# Designing a nanobody against LSm3

The target is the U6 snRNA-associated Sm-like protein LSm3.

Target sequence: MAELRTIQLPIDLIKLALDEPVLVKLRGNRILKGKLHAYDEHLNMILGNVTESITSVSEDSSLTETKRNVDMLFVRGDGVILVSPSVAP

Starting nanobody, numbered sequentially along the chain: QVQLQESGGGLVQAGGSLRLSCAASGNIDNIVVMGWYRQAPGKEREFVAGIFLTIPFYADSVKGRFTISRDNAKNTVYLQMNSLKPEDTAVYYCAAIEGSYYMDYWGQGTQVTVSS

Structure prediction before any mutation:
Amino acid sequence: MAELRTIQLPIDLIKLALDEPVLVKLRGNRILKGKLHAYDEHLNMILGNVTESITSVSEDSSLTETKRNVDMLFVRGDGVILVSPSVAP
Amino acid sequence: QVQLQESGGGLVQAGGSLRLSCAASGNIDNIVVMGWYRQAPGKEREFVAGIFLTIPFYADSVKGRFTISRDNAKNTVYLQMNSLKPEDTAVYYCAAIEGSYYMDYWGQGTQVTVSS
Repeated sequence: MAELRTIQLPIDLIKLALDEPVLVKLRGNRILKGKLHAYDEHLNMILGNVTESITSVSEDSSLTETKRNVDMLFVRGDGVILVSPSVAP
Repeated sequence: QVQLQESGGGLVQAGGSLRLSCAASGNIDNIVVMGWYRQAPGKEREFVAGIFLTIPFYADSVKGRFTISRDNAKNTVYLQMNSLKPEDTAVYYCAAIEGSYYMDYWGQGTQVTVSS
């Protein structure tokens, strides 16, 4: 929860993530991890080497995660909930 | 339907230059990225360069040597390849992304051969 409030980056901070790993949360419980190739002022983004994860909650409260890999992905800005630098300790 | 046609490949000596062209035709209004991939014999296809709107981006292996540009009037992207090395030898493919992230288009490829 706190990450959502602390991750609404100004445009200048997104610029620092160019060519770096980022995490992008989209509507539909969809998370993208990939390299930020480019973005515009509407948060349309081009990501490379992307892992897409979709999490669903069943009626019995169990979690189901579906993952896929995509080499290059165009992300529409109108679906973006947050963008975060991806820290790899 | 989008059609991509590459041209400009050929044989060149190491240190030389080539300029590739990719003309897009058909229903092109929703193309958001155009770019280049390459595939050397026995290797996987790899990303080379792309352009999103006016913003170019590159693979690390070609930064500083290759430049991508676009002529919107001709719906054509160019790849200027300078300081070519034998390891740049590959079939170069033009590629495009339309609309949302679920669609790709590919050209037929153009051979680039860099001799030492």

All structures and binding effects here are computed predictions, not measurements.

## Step 1

Q: Does the binder's Ile55→Ala edit affect how it binds the target?

A: It doesn't appear to; predicted binding is about the same. Ile55, in CDR2, rests against the target's Ala38, which alanine only grazes. That contact seems to contribute little. The starting design remains the parent.

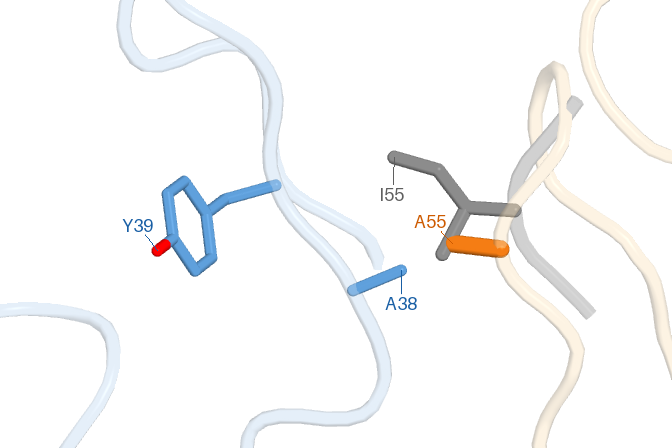
Ile55→Ala near target Ala38 and Tyr39, with the old side chain gray, the new one orange and target residues blue. In every panel, a dashed line is a polar contact in that particular model; the text counts only contacts that most of the models share.

## Step 2

Q: Does Ile55→Pro reduce the binder's affinity for the target?

A: Yes, predicted affinity falls sharply, and no reliable pose emerges. Since alanine is tolerated, losing contact with the target's Ala38 is an unlikely cause. Proline restricts the backbone and may distort CDR2.

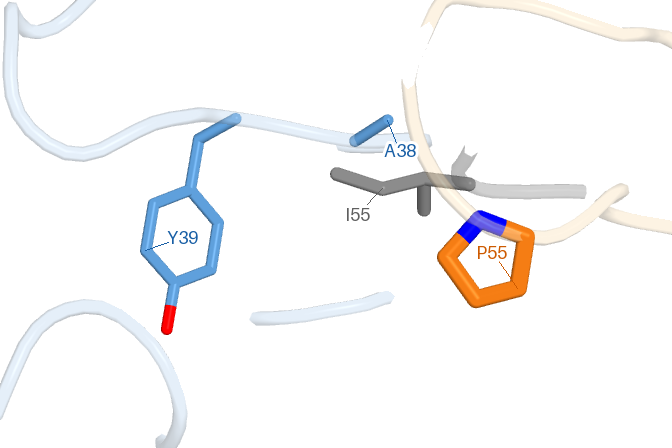
Ile55→Pro near target Ala38 and Tyr39.

## Step 3

Q: How do Ile55→Val, Phe57→Ala and Gly99→Arg together change affinity?

A: They are predicted to lower it greatly, leaving the binder's placement uncertain. In the parent, CDR2's Phe57 lies against the target's His37, Ile46 and Met72, while CDR3's Gly99 only brushes its Phe74. Removing the Phe57 ring is a plausible cause, but the edits cannot be separated.

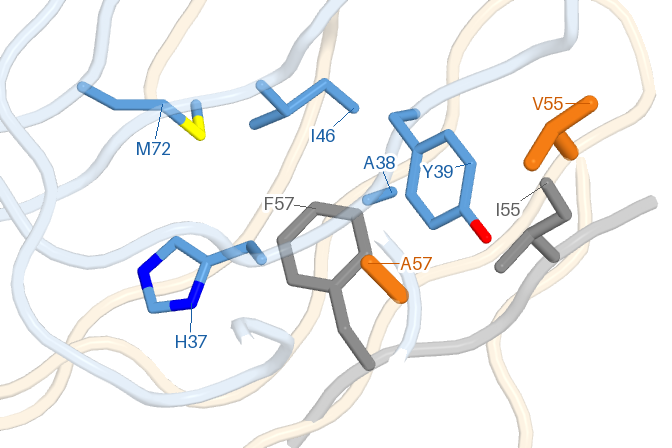
Phe57→Ala and Ile55→Val with target His37, Ala38, Tyr39, Ile46 and Met72.

## Step 4

Q: Could Phe52→Leu weaken the interaction?

A: Yes, it is expected to weaken it severely, and no dependable pose is found. Phe52, in CDR2, spans the target's Ala38, Tyr39, Asp40, Ile46 and Phe74. Leucine is also hydrophobic, but probably cannot cover this strand surface as a broad, flat ring does.

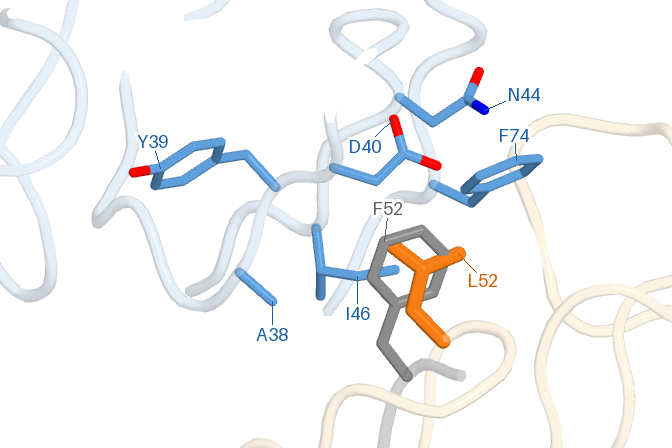
Phe52→Leu with target Ala38, Tyr39, Asp40, Asn44, Ile46 and Phe74.

## Step 5

Q: If we swap in Val33→Trp, Phe57→Ser and Tyr101→Val, does the binder hold on any differently?

A: Yes, its predicted hold is far weaker, with no settled pose. In the parent, CDR1's Val33 meets the target's Ile46, and CDR3's Tyr101 meets its Leu73 and Phe74. The edits add bulk at position 33 and remove two contacting rings, and any of them could be responsible.

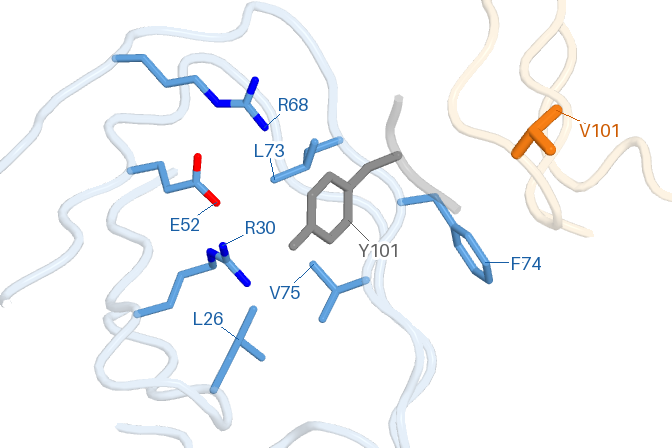
Tyr101→Val laid onto the parent's pose, near target residues including Leu73, Phe74 and Val75.

## Step 6

Q: Is binding preserved, improved or reduced following Leu53→Tyr?

A: Preserved, according to the prediction. Leu53, in CDR2, hardly reaches the target's Asp40, and tyrosine does no more. With no new interaction and no clear gain, the parent stays.

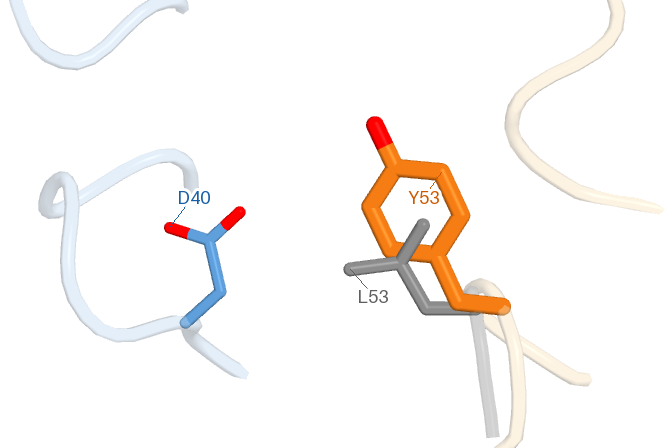
Leu53→Tyr near target Asp40.

## Step 7

Q: Does Ile55→Arg affect how the binder binds?

A: It seems to: predicted binding weakens greatly, and the pose becomes unreliable. The spot beside the target's Ala38 accepts isoleucine or alanine, but may not accommodate a long, charged side chain.

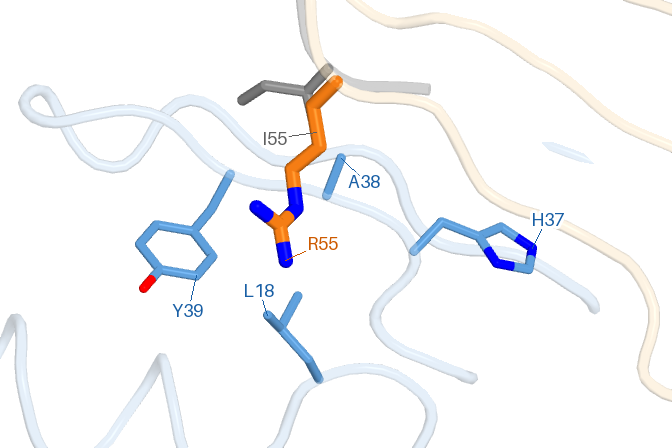
Ile55→Arg near target Leu18, His37, Ala38 and Tyr39.

## Step 8

Q: Does Gly99→Asp reduce affinity?

A: No, predicted affinity increases. Glycine only skims the target's Phe74, whereas aspartate sits against it. The added contact may help, as may a less flexible CDR3. This design becomes the parent.

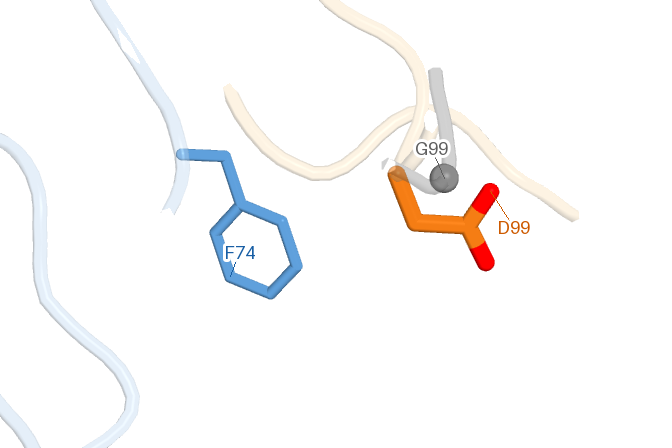
Gly99→Asp beside target Phe74.

## Step 9

Q: How does Ile97→Ala change affinity?

A: It is predicted to lower it steeply, and the binder cannot be placed with confidence. Ile97, in CDR3, nestles against the target's Met72. A lone methyl group probably leaves a gap in this hydrophobic patch.

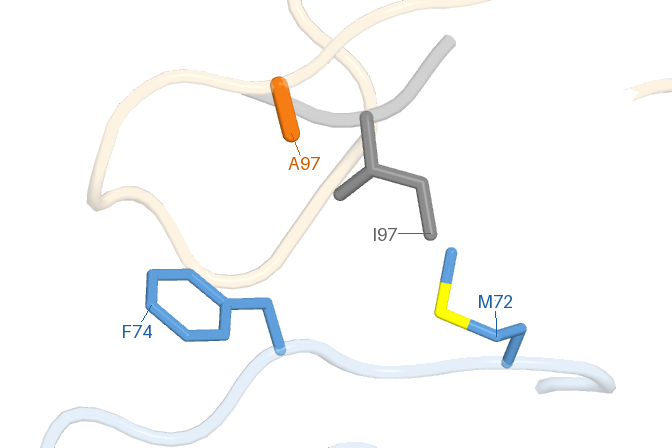
Ile97→Ala near target Met72 and Phe74.

## Step 10

Q: Could Leu53→Met weaken the interaction?

A: Unlikely; the modelled interaction stays similar. Like leucine and tyrosine, methionine makes only glancing contact with the target's Asp40, and it offers little to a carboxylate. The edit is not kept.

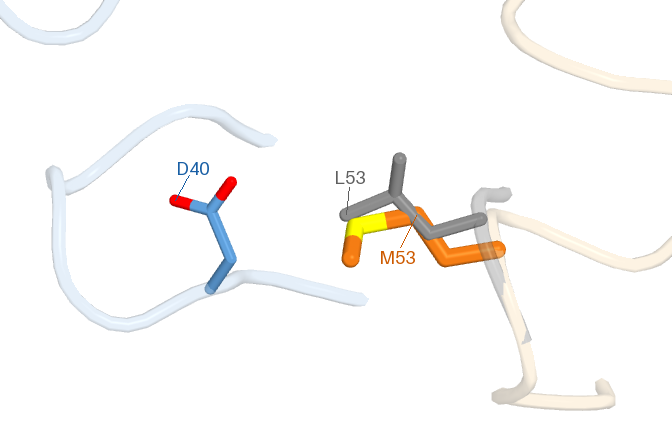
Leu53→Met near target Asp40.

## Step 11

Q: If we swap in Phe57→Tyr, does the binder hold on any differently?

A: Yes, it is predicted to hold on much less well. Both rings lie against the target's His37, Ile46 and Met72, so the contacts do not explain the drop. Perhaps the added hydroxyl fits poorly in these largely nonpolar surroundings.

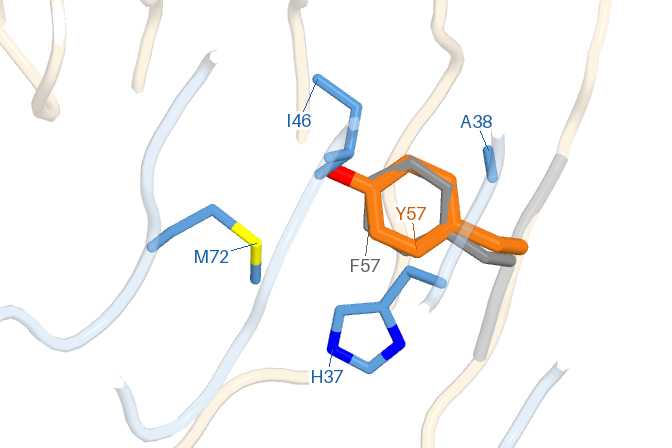
Phe57→Tyr with target His37, Ala38, Ile46 and Met72.

## Step 12

Q: With Asp99 now in the parent, is binding preserved, improved or reduced following Phe52→Leu?

A: Greatly reduced in the prediction, as in step 4, though this time there is a pose to inspect. Leucine keeps the target's Ile46 and Phe74 but loses Ala38, Tyr39 and Asp40. The binder's Ile55 and Phe57 pick up Asp40 and Ala38, respectively, while its Ile97 leaves Met72. Its Asp99 trades Phe74 for a salt bridge with the target's Arg76. These rearrangements apparently cannot replace the ring.

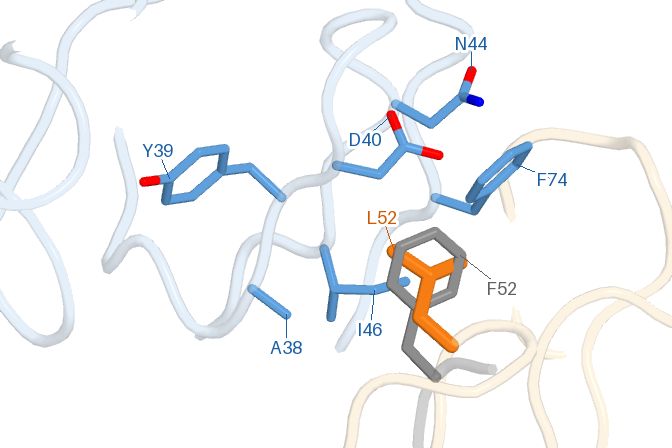
Phe52→Leu with target Ala38, Tyr39, Asp40, Asn44, Ile46 and Phe74.

## Step 13

Q: Do Phe52→Ser, Phe57→Ser and Ile97→Val together affect binding?

A: They seem to: predicted binding is far weaker, and no trustworthy pose remains. Small polar groups replace both CDR2 rings around the target's Ile46, and the side chain against its Met72 shrinks. Lost hydrophobic packing is the likely cause, though each edit's share is unknown.

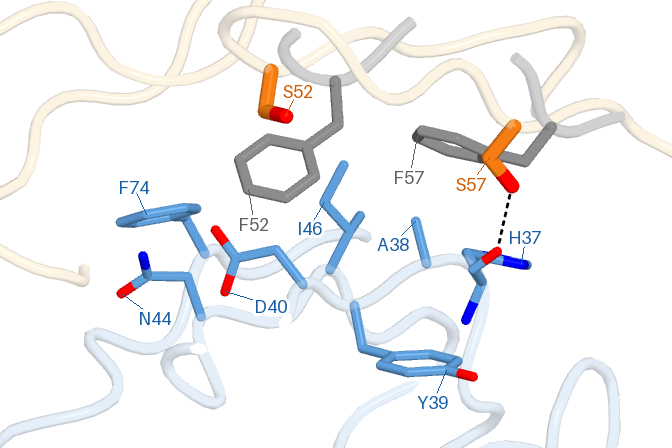
Phe52→Ser and Phe57→Ser with target residues including His37, Ala38, Ile46 and Phe74.

## Step 14

Q: Does Val33→Ile reduce affinity?

A: Yes, predicted affinity decreases. Both residues touch the target's Ile46, and the binder's Asp99 even gains a salt bridge to the target's Arg76. The contacts do not account for the loss; the extra carbon may crowd a snug site.

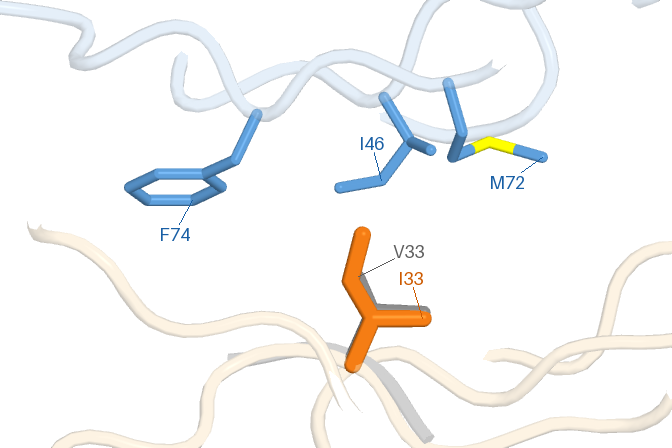
Val33→Ile with target Ile46, Met72 and Phe74.

## Step 15

Q: How does Val33→Trp alone change affinity?

A: It is predicted to lower it drastically, with no convincing pose. Isoleucine costs something and tryptophan much more, which suggests little spare room against the target's Ile46. This edit alone could account for step 5.

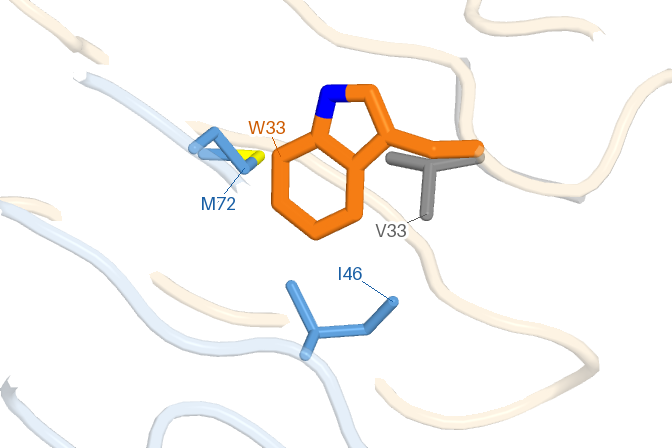
Val33→Trp laid onto the parent's pose, near target Ile46 and Met72.

## Step 16

Q: Could Glu98→Lys weaken the interaction?

A: Unlikely; it is predicted to strengthen it. Neither residue at this CDR3 position keeps steady contact with the target, but its neighbors shift. The binder's Ile97 moves from the target's Met72 to Phe74, and its Asp99 leaves Phe74. Its Tyr101 lets go of Leu73 and forms a backbone-to-backbone hydrogen bond with Phe74.

The charge reversal may act indirectly, by favoring a loop shape that pairs with the target's strand. This design becomes the parent.

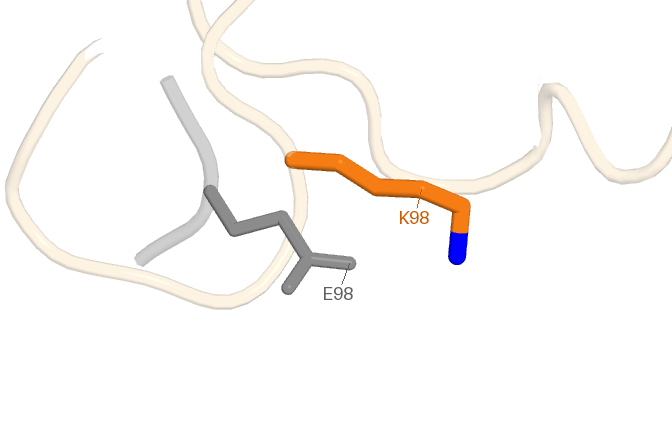
Glu98→Lys, with no target residue close enough to be drawn.

## Step 17

Q: If we swap in Phe52→Pro, Ser100→Asp and Tyr101→His, does the binder hold on any differently?

A: Yes, its predicted hold largely gives way, and the pose is in doubt. In the parent, Phe52 covers its usual patch plus the target's Asn44. CDR3's Ser100 grazes the target's Phe74, and Tyr101 leans on its Arg76 while bonding to the Phe74 backbone. Given the leucine results, losing Phe52 is the leading suspect, but it is not isolated here.

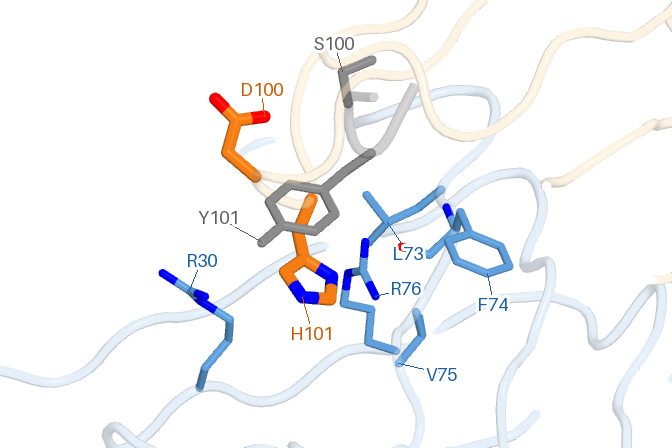
Tyr101→His and Ser100→Asp near target Arg30, Leu73, Phe74, Val75 and Arg76.

## Step 18

Q: Is binding preserved, improved or reduced following Leu53→Arg, Tyr101→Pro and Tyr102→Glu?

A: Improved, by prediction. Arg53 lies against the target's Asp40 and forms a salt bridge that the uncharged residues could not. Pro101 gives up the target's Arg76 for Leu73 and keeps the backbone hydrogen bond with Phe74, presumably through its carbonyl. In CDR3, Tyr102 scarcely reached the target's Met72, whereas Glu102 forms a salt bridge with its Arg68 and contacts Val70.

Complementary charges plausibly help, but no single edit can take the credit. All three are kept.

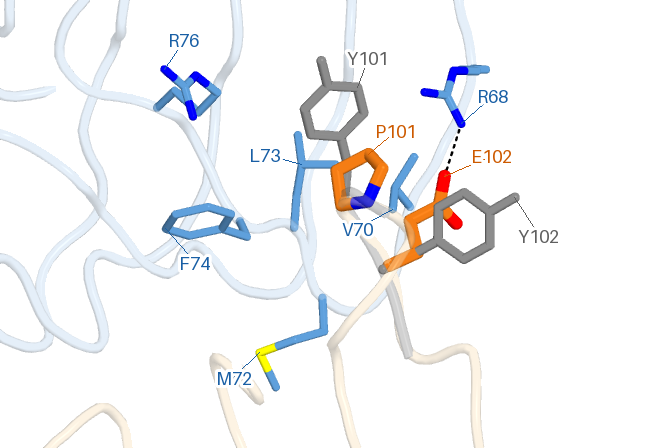
Tyr101→Pro and Tyr102→Glu with target Arg68, Val70, Met72, Leu73, Phe74 and Arg76.

## What the target wants from a binder

The best design comes from step 18 and carries Leu53→Arg, Glu98→Lys, Gly99→Asp, Tyr101→Pro and Tyr102→Glu. It is predicted to bind far better than the starting nanobody, with a confidently modelled interface.

Final sequence: QVQLQESGGGLVQAGGSLRLSCAASGNIDNIVVMGWYRQAPGKEREFVAGIFRTIPFYADSVKGRFTISRDNAKNTVYLQMNSLKPEDTAVYYCAAIKDSPEMDYWGQGTQVTVSS

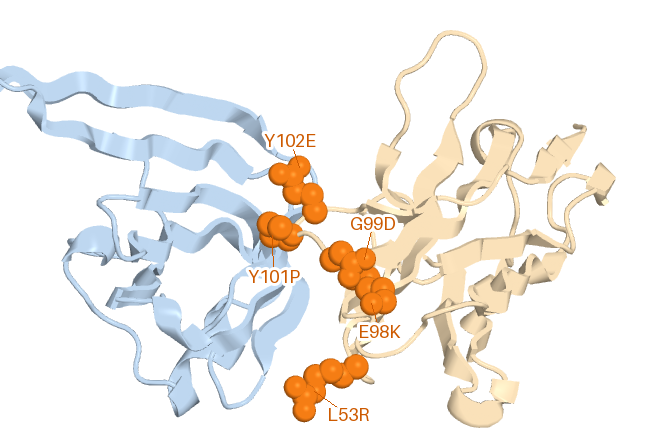
The final complex, with the target pale blue, the binder pale orange and side chains that differ from the start as orange spheres.

The predictions favor a closely fitted hydrophobic center on the target's strands, around Ile46, Met72 and Phe74. On the binder, that means phenylalanine at 52 and 57, a compact valine at 33 and isoleucine at 97. Position 55 accepts isoleucine or alanine.

Around this center, they favor Lys98 and Asp99 in CDR3, probably in part for loop shape, and a backbone bond from position 101 to the target's Phe74. As a group, they also favor Pro101, a positive Arg53 facing the target's Asp40 and a negative Glu102 facing its Arg68. The binder's Val32 and framework residues Tyr37, Phe47, Asp60 and Lys63 make contacts too, but their importance is untested.

The predictions argue against enlarging Val33, shrinking Phe52, cutting Ile97 to alanine, adding a hydroxyl to Phe57, or placing proline or arginine at 55. Nor do they favor a new salt bridge that comes at the expense of the hydrophobic fit.